User: An acidic helix and the loops around it form the surface that this minibinder covers on a 2Fe-2S ferredoxin from Alphaproteobacteria.

Target: MPKITFALPDGKERTCSANEGLSLMEVALQNALPGIIAECNGSAACATCHVIVEDALAAMLDPISEHENDMLEFTAAARQPGSRLSCQIRVDDRLDGAIVRIPAEA

Starting binder: SMELLRFLRRQGLSPEELVDLDMRLLHTALGGDVSRRSYREIERLLRRMSREDLIIHSVAAVDIIRNGRRAGKSPQRIMDRIIGLAEFMLAQ

Predicted complex (target, then binder):
Amino acid sequence: MPKITFALPDGKERTCSANEGLSLMEVALQNALPGIIAECNGSAACATCHVIVEDALAAMLDPISEHENDMLEFTAAARQPGSRLSCQIRVDDRLDGAIVRIPAEA
Amino acid sequence: SMELLRFLRRQGLSPEELVDLDMRLLHTALGGDVSRRSYREIERLLRRMSREDLIIHSVAAVDIIRNGRRAGKSPQRIMDRIIGLAEFMLAQ
Repeated sequence: MPKITFALPDGKERTCSANEGLSLMEVALQNALPGIIAECNGSAACATCHVIVEDALAAMLDPISEHENDMLEFTAAARQPGSRLSCQIRVDDRLDGAIVRIPAEA
Repeated sequence: SMELLRFLRRQGLSPEELVDLDMRLLHTALGGDVSRRSYREIERLLRRMSREDLIIHSVAAVDIIRNGRRAGKSPQRIMDRIIGLAEFMLAQ
């Protein structure tokens, strides 16, 4: 079972065991992590599940869709390198040991 | 916001009433700096949506307007994203 570490808006970290097939958003919600709102429940119709992934992880993920890319310009916390919608990232073994940041709102 | 989502779900508005509400929101928020073609297009897309999808789109549109303004996006760019969201939702 992959272990994923979330860097929280308050500067603390939480390491979560994540079932394969879940999205990163679902893992965050199951662990009651702050900063993930999921207004659209992972349909990608909103940008309330914004996270920052490190370059190494970004390189392993599937290419970002045009829709997700466009939605990321309208997140509450400003888009930065590595910004993704966590509902669009599925857990598999490649994510074991990953660090994912939940941005603080500006 | 989740509060707006819950509020709209309680109101019992018809799809037509929701479309009318959304068009008023868009005109009020974005005004005349958005092309008339864009207003016709978003209305056409919204009329194809289910009641539940209309509610989700309305909540997302409020966020897109707020966040777009904070990021310095033009009214037309904000409308383009709102249209793109409607297209995405209808393609699902």

How do they meet?

Expert: The binder's N-terminus lies against target I37 and E39, while its helices 4 and 5 cover the target's A45 loop and the helix bearing D70 and F74. All structures and binding outcomes here are computational estimates, with none measured. Each candidate is built on and compared with the template, the best design so far.

User: The first candidate has A71K in helix 4 and R81I, G84K and L85N in helix 5. A71 and G84 lack steady contacts, R81 touches target M71 and F74 and pairs with D70, and L85 touches target A45. What happens?

Expert: The set is predicted to be beneficial and becomes the template. K71 hydrogen-bonds to the target backbone at E73, T75 and A77, and I81 rests on target D70 and F74. K84 forms salt bridges with target E66 and D70, while N85 hydrogen-bonds to target A45 and H67. Matching these acids and backbone groups probably helps, though no single edit can be credited.

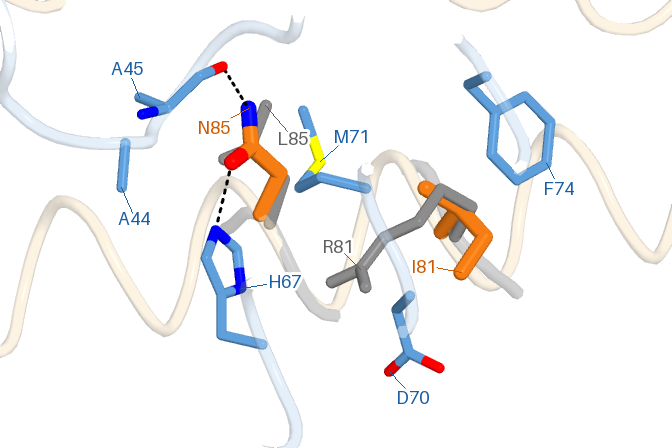
R81I and L85N near target A45, H67, D70 and F74, with old side chains gray, new ones orange and target residues blue. Dashes in these pictures mark polar contacts in a single prediction; the description keeps to bonds found in a majority of the models.

User: What about D33N, A60S, K71Q and I81R? Loop residue D33 has no steady partner, A60 in helix 4 grazes target A45 and C46, and K71 and I81 sit as just described.

Expert: This is a poorer predicted binder. S60 bonds to target A45 and R81 pairs with target D70, but binder K84 loses that acid, and Q71 bonds only to target T75. Lost lysine interactions may outweigh the gains.

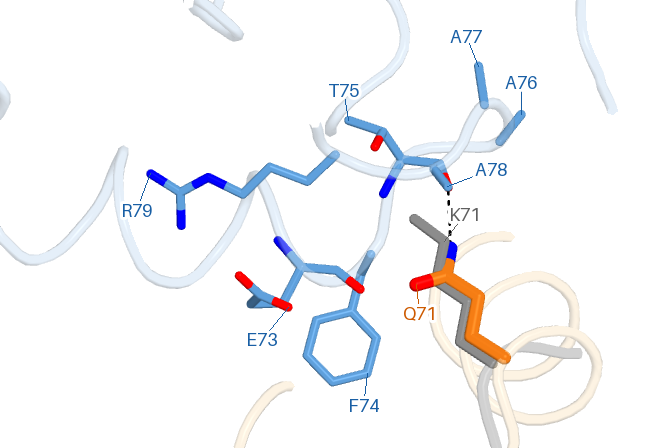
K71Q beside target E73, T75 and A77.

User: And I64L, N67Q, K84G and N85S? In helix 4, I64 touches target M71 and F74, and N67 bonds to target F74's backbone. K84 and N85 hold the target's acids, A45 and H67.

Expert: Predicted binding is far poorer. L64 keeps its partners, but Q67 loses the backbone bond, G84 the salt bridges and S85 its hold on target H67. These polar losses are the likely cause.

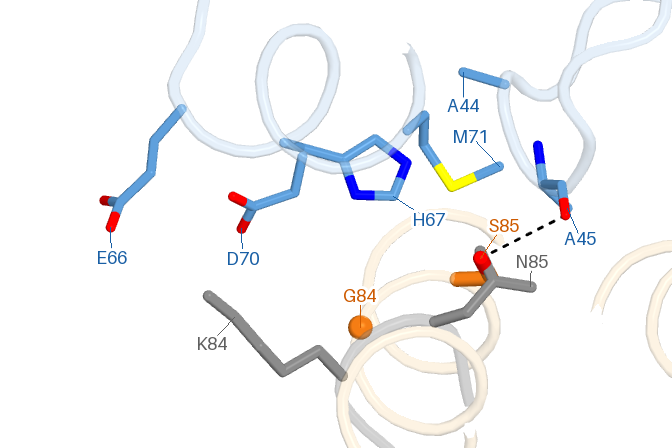
N85S and K84G near target A45, E66, H67 and D70.

User: What does A60S do alone, where alanine only brushes target A45 and C46?

Expert: It gives a better predicted binder and joins the template. Serine hydrogen-bonds to target A45's backbone and fits against C46, so a small hydroxyl seems to suit this loop. The accompanying edits probably masked its benefit earlier.

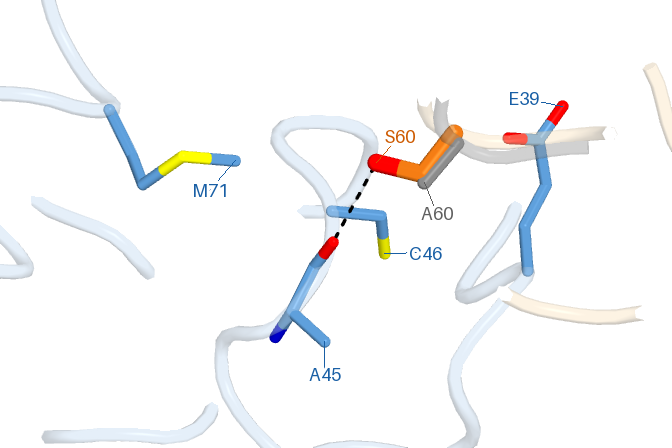
A60S beside target A45 and C46.

User: How about N67V? The asparagine bonds to target F74's backbone and also touches T75 and A76.

Expert: It is predicted to be deleterious. Valine touches only target F74, and binder K71 loses some hydrogen bonds too. The amide's bond, which valine's side chain cannot make, likely steadies this region.

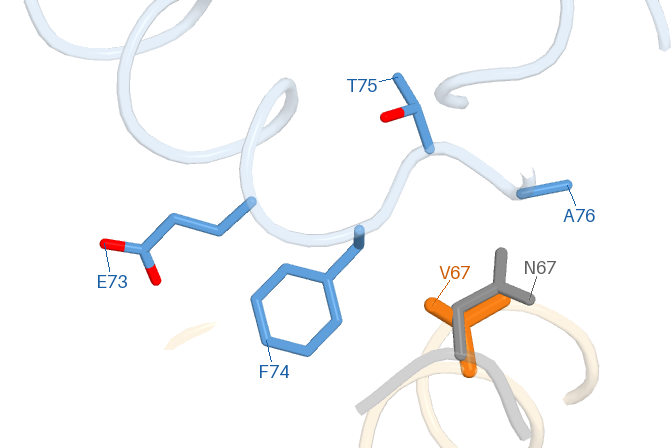
N67V near target F74, T75 and A76.

User: And D33N alone, at the loop position without steady target contact?

Expert: The prediction is neutral, so the template keeps D33. Asparagine finds no partner either, which may explain it. Binder K71 loses its bond to target E73 without evident cost.

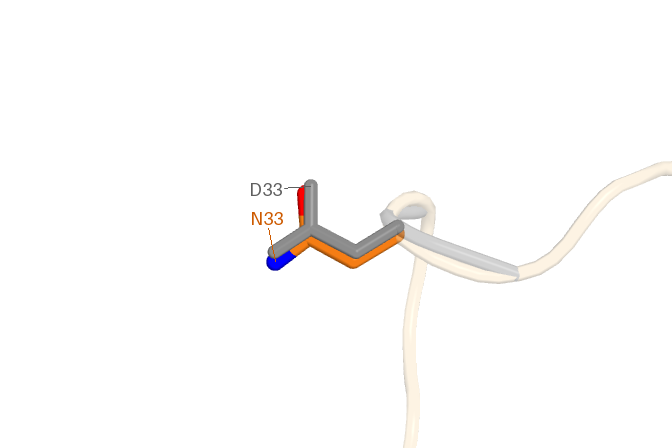
D33N, with no target residue near enough to draw.

User: Next come V59D, N67Q, K73T and K84G. V59 in helix 4 touches target E39, N67 bonds to target F74, loop residue K73 pairs with target E73, and K84 with target E66 and D70.

Expert: They are predicted to be strongly deleterious, and no reliable bound arrangement emerges. Adding an acid while removing lysines plausibly clashes with this negative surface.

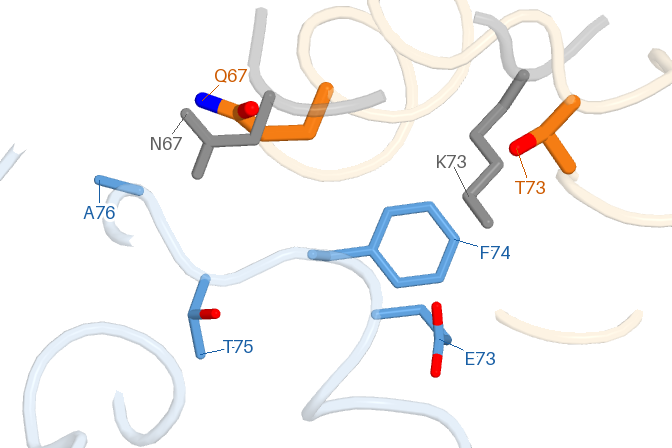
N67Q and K73T with target E73, F74, T75 and A76.

User: What of M2P, S60Q, N67Q and I81V? M2 in helix 1 lies on target I37 and E39. The others contact target A45, F74 and D70, respectively.

Expert: This candidate is a much poorer predicted binder. Its placement is uncertain, so I can only suggest that proline disturbs helix 1 or that the longer glutamines fit badly.

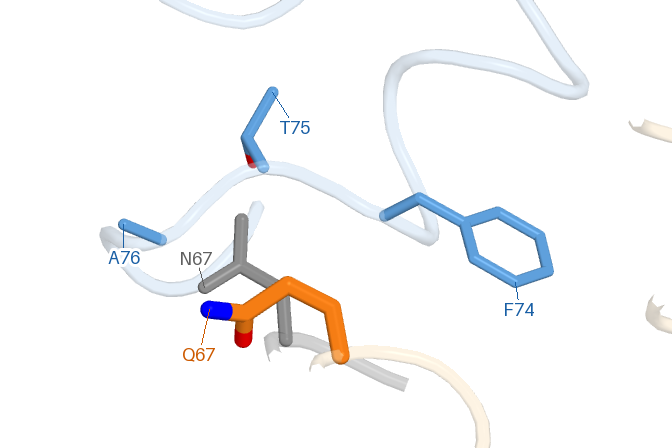
N67Q with target F74, T75 and A76.

User: F88T replaces a helix 5 ring resting on target A44 and H67. How does it fare?

Expert: The predicted effect is strongly deleterious. Threonine only skims target S43 and H67, and a new bond from binder Q92 to target S43 does not compensate. The ring's broad surface appears important.

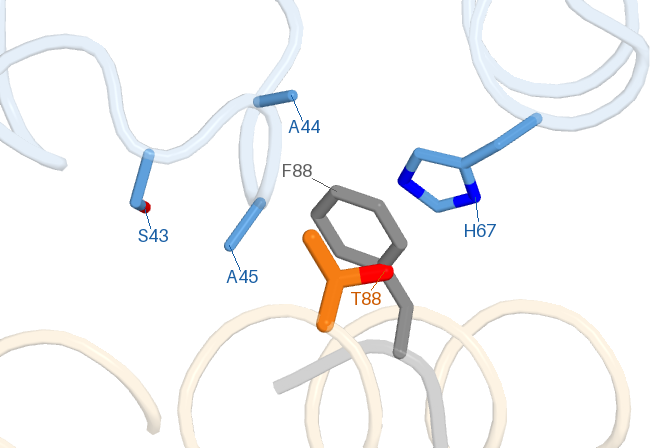
F88T near target S43, A44 and H67.

User: Consider I64H, K71H, R77E and F88V. I64 touches target M71 and F74, K71 bonds around target T75, R77 in helix 5 grazes target D70, and F88 covers target A44 and H67.

Expert: Modelled binding is far poorer, with no dependable pose. Losing the ring may hurt again, as may placing glutamate near target D70, but the effects cannot be separated.

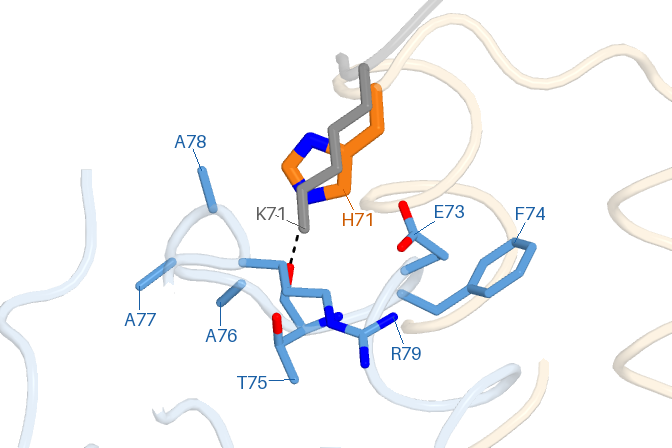
K71H with target E73, T75 and A77.

User: And S1M, N67S, K71E and F88S? S1 makes a backbone bond with target E39, N67 and K71 bond along target E73 to A77, and F88 meets target A44 and H67.

Expert: Together they are predicted to be highly deleterious. The binder cannot be placed with confidence. Glutamate cannot donate lysine's hydrogen bonds and serine lacks the ring, which could both contribute.

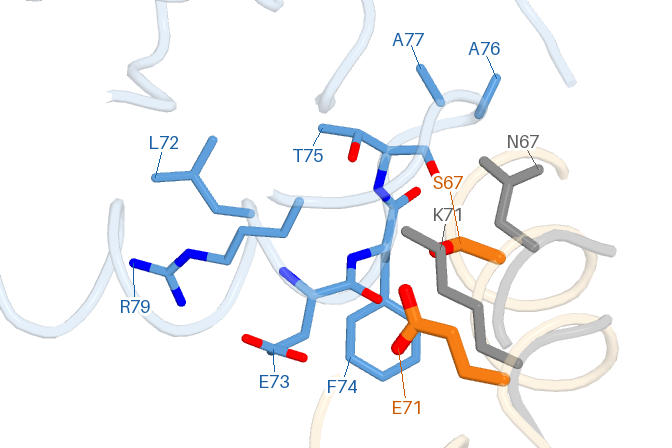
K71E and N67S, overlaid on the earlier design's pose, near target E73, F74 and T75.

User: What about L5R, D63E, K71T and N85Q? L5 in helix 1 and D63 in helix 4 lie near target E39, K71 bonds around target T75, and N85 to target A45 and H67.

Expert: The result is a far poorer predicted binder. R5 gains a bond to target E39's backbone, but E63 still faces that like charge. T71 hardly reaches target E73, and Q85 shifts to target S43. The hydrogen bonds lost at binder positions 71 and 85 probably dominate.

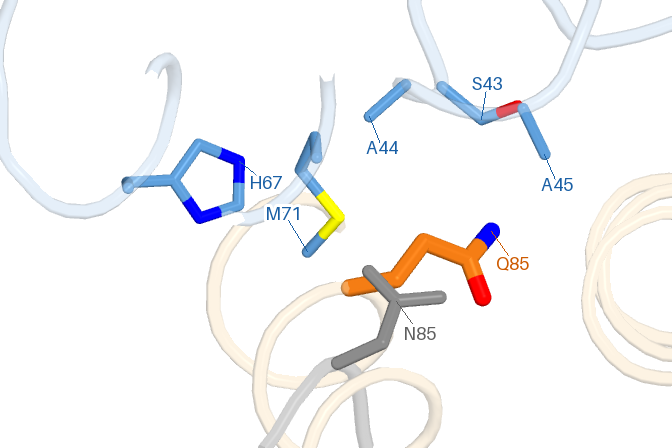
N85Q near target S43, A45 and H67.

User: How does M2S do, given methionine's contact with target I37 and E39?

Expert: It is predicted to be strongly deleterious. Serine scarcely reaches either residue, suggesting that a long nonpolar side chain matters here.

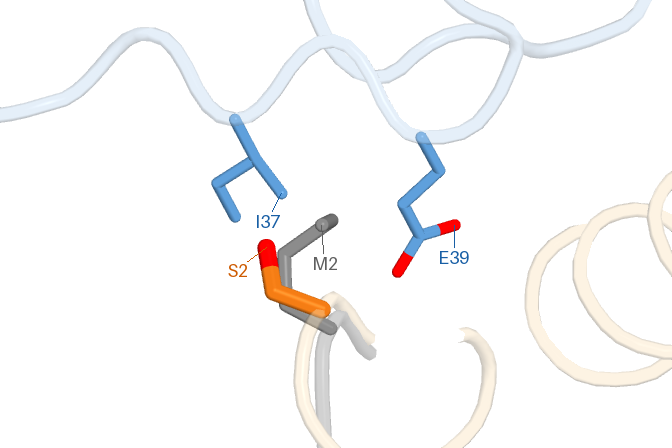
M2S beside target I37 and E39.

User: And N67W, K71L, R77Y and F88Y? N67 and K71 bond to the target backbone around F74, R77 brushes target D70, and F88 rests on target A44 and H67.

Expert: Expected binding is much poorer, and no trustworthy pose shows why. Replacing the donors at binder positions 67 and 71 is a plausible cause. Tyrosine's own effect at position 88 remains unknown.

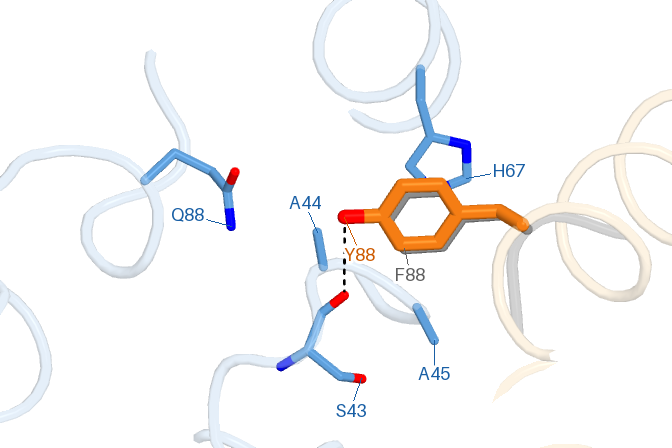
Binder edit F88Y with target S43, A44, H67 and Q88.

User: What does M2V do at the contact with target I37 and E39?

Expert: It makes a poorer predicted binder, though the drop is smaller than with serine. Valine only grazes both residues, so nonpolar character without methionine's reach seems insufficient.

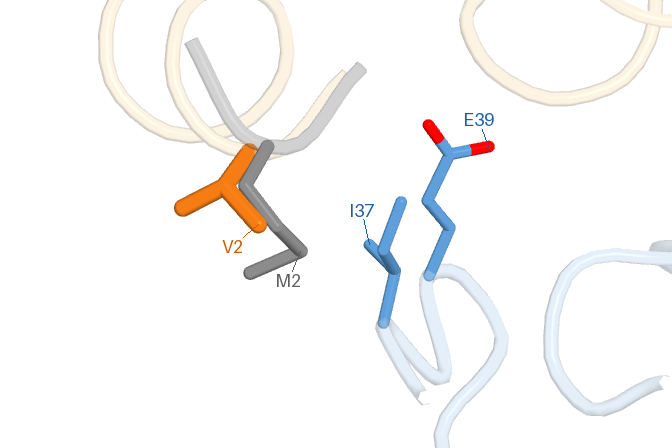
M2V beside target I37 and E39.

User: What about M2Y, N67Y, K84R and N85E? M2 touches target I37 and E39, N67 bonds to target F74, K84 pairs with target E66 and D70, and N85 bonds to target A45 and H67.

Expert: The combination is predicted to be strongly deleterious, leaving the contacts unresolved. Arginine keeps the charge, but the tyrosines may crowd the interface, and glutamate may be repelled by the acidic helix.

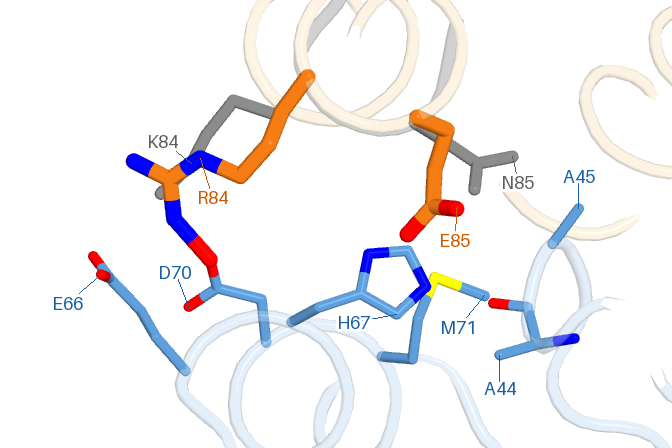
N85E and K84R with target A45, E66, H67 and D70.

User: Which design is best overall?

Expert: The template carrying A60S, A71K, R81I, G84K and L85N is a far better predicted binder than the start, with a confidently modelled interface.

Its sequence: SMELLRFLRRQGLSPEELVDLDMRLLHTALGGDVSRRSYREIERLLRRMSREDLIIHSVSAVDIIRNGRRKGKSPQRIMDIIIKNAEFMLAQ

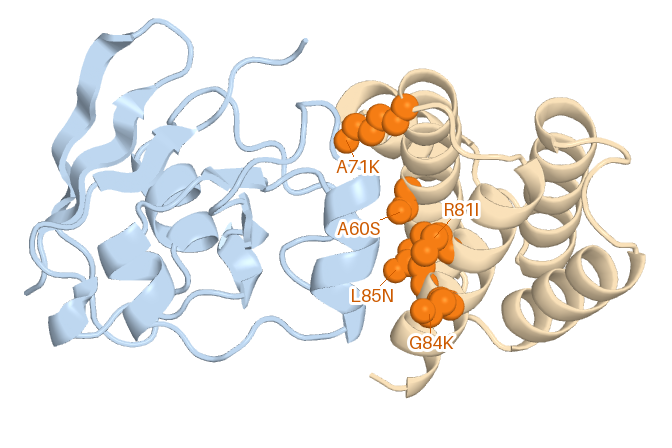
The final complex, with the target pale blue, the binder pale orange and side chains changed from the start as orange spheres.

User: What does this target want from a binder?

Expert: Judging by single edits, the predictions favor long, nonpolar M2 against target I37 and E39, and aromatic F88 over target A44 and H67. They also favor compact hydrogen-bonding side chains, S60 and N67, against the target backbone at A45 and F74.

From grouped edits, and so less certainly, they favor K71 reaching the backbone around target T75, positive K84 beside target E66 and D70, and N85 linking target A45 and H67. Binder I64 and I81 supply nonpolar contact with target F74.

The predictions argue against shortening binder positions 2 or 88, giving up those hydrogen bonds and, more tentatively, adding acids opposite this already acidic surface.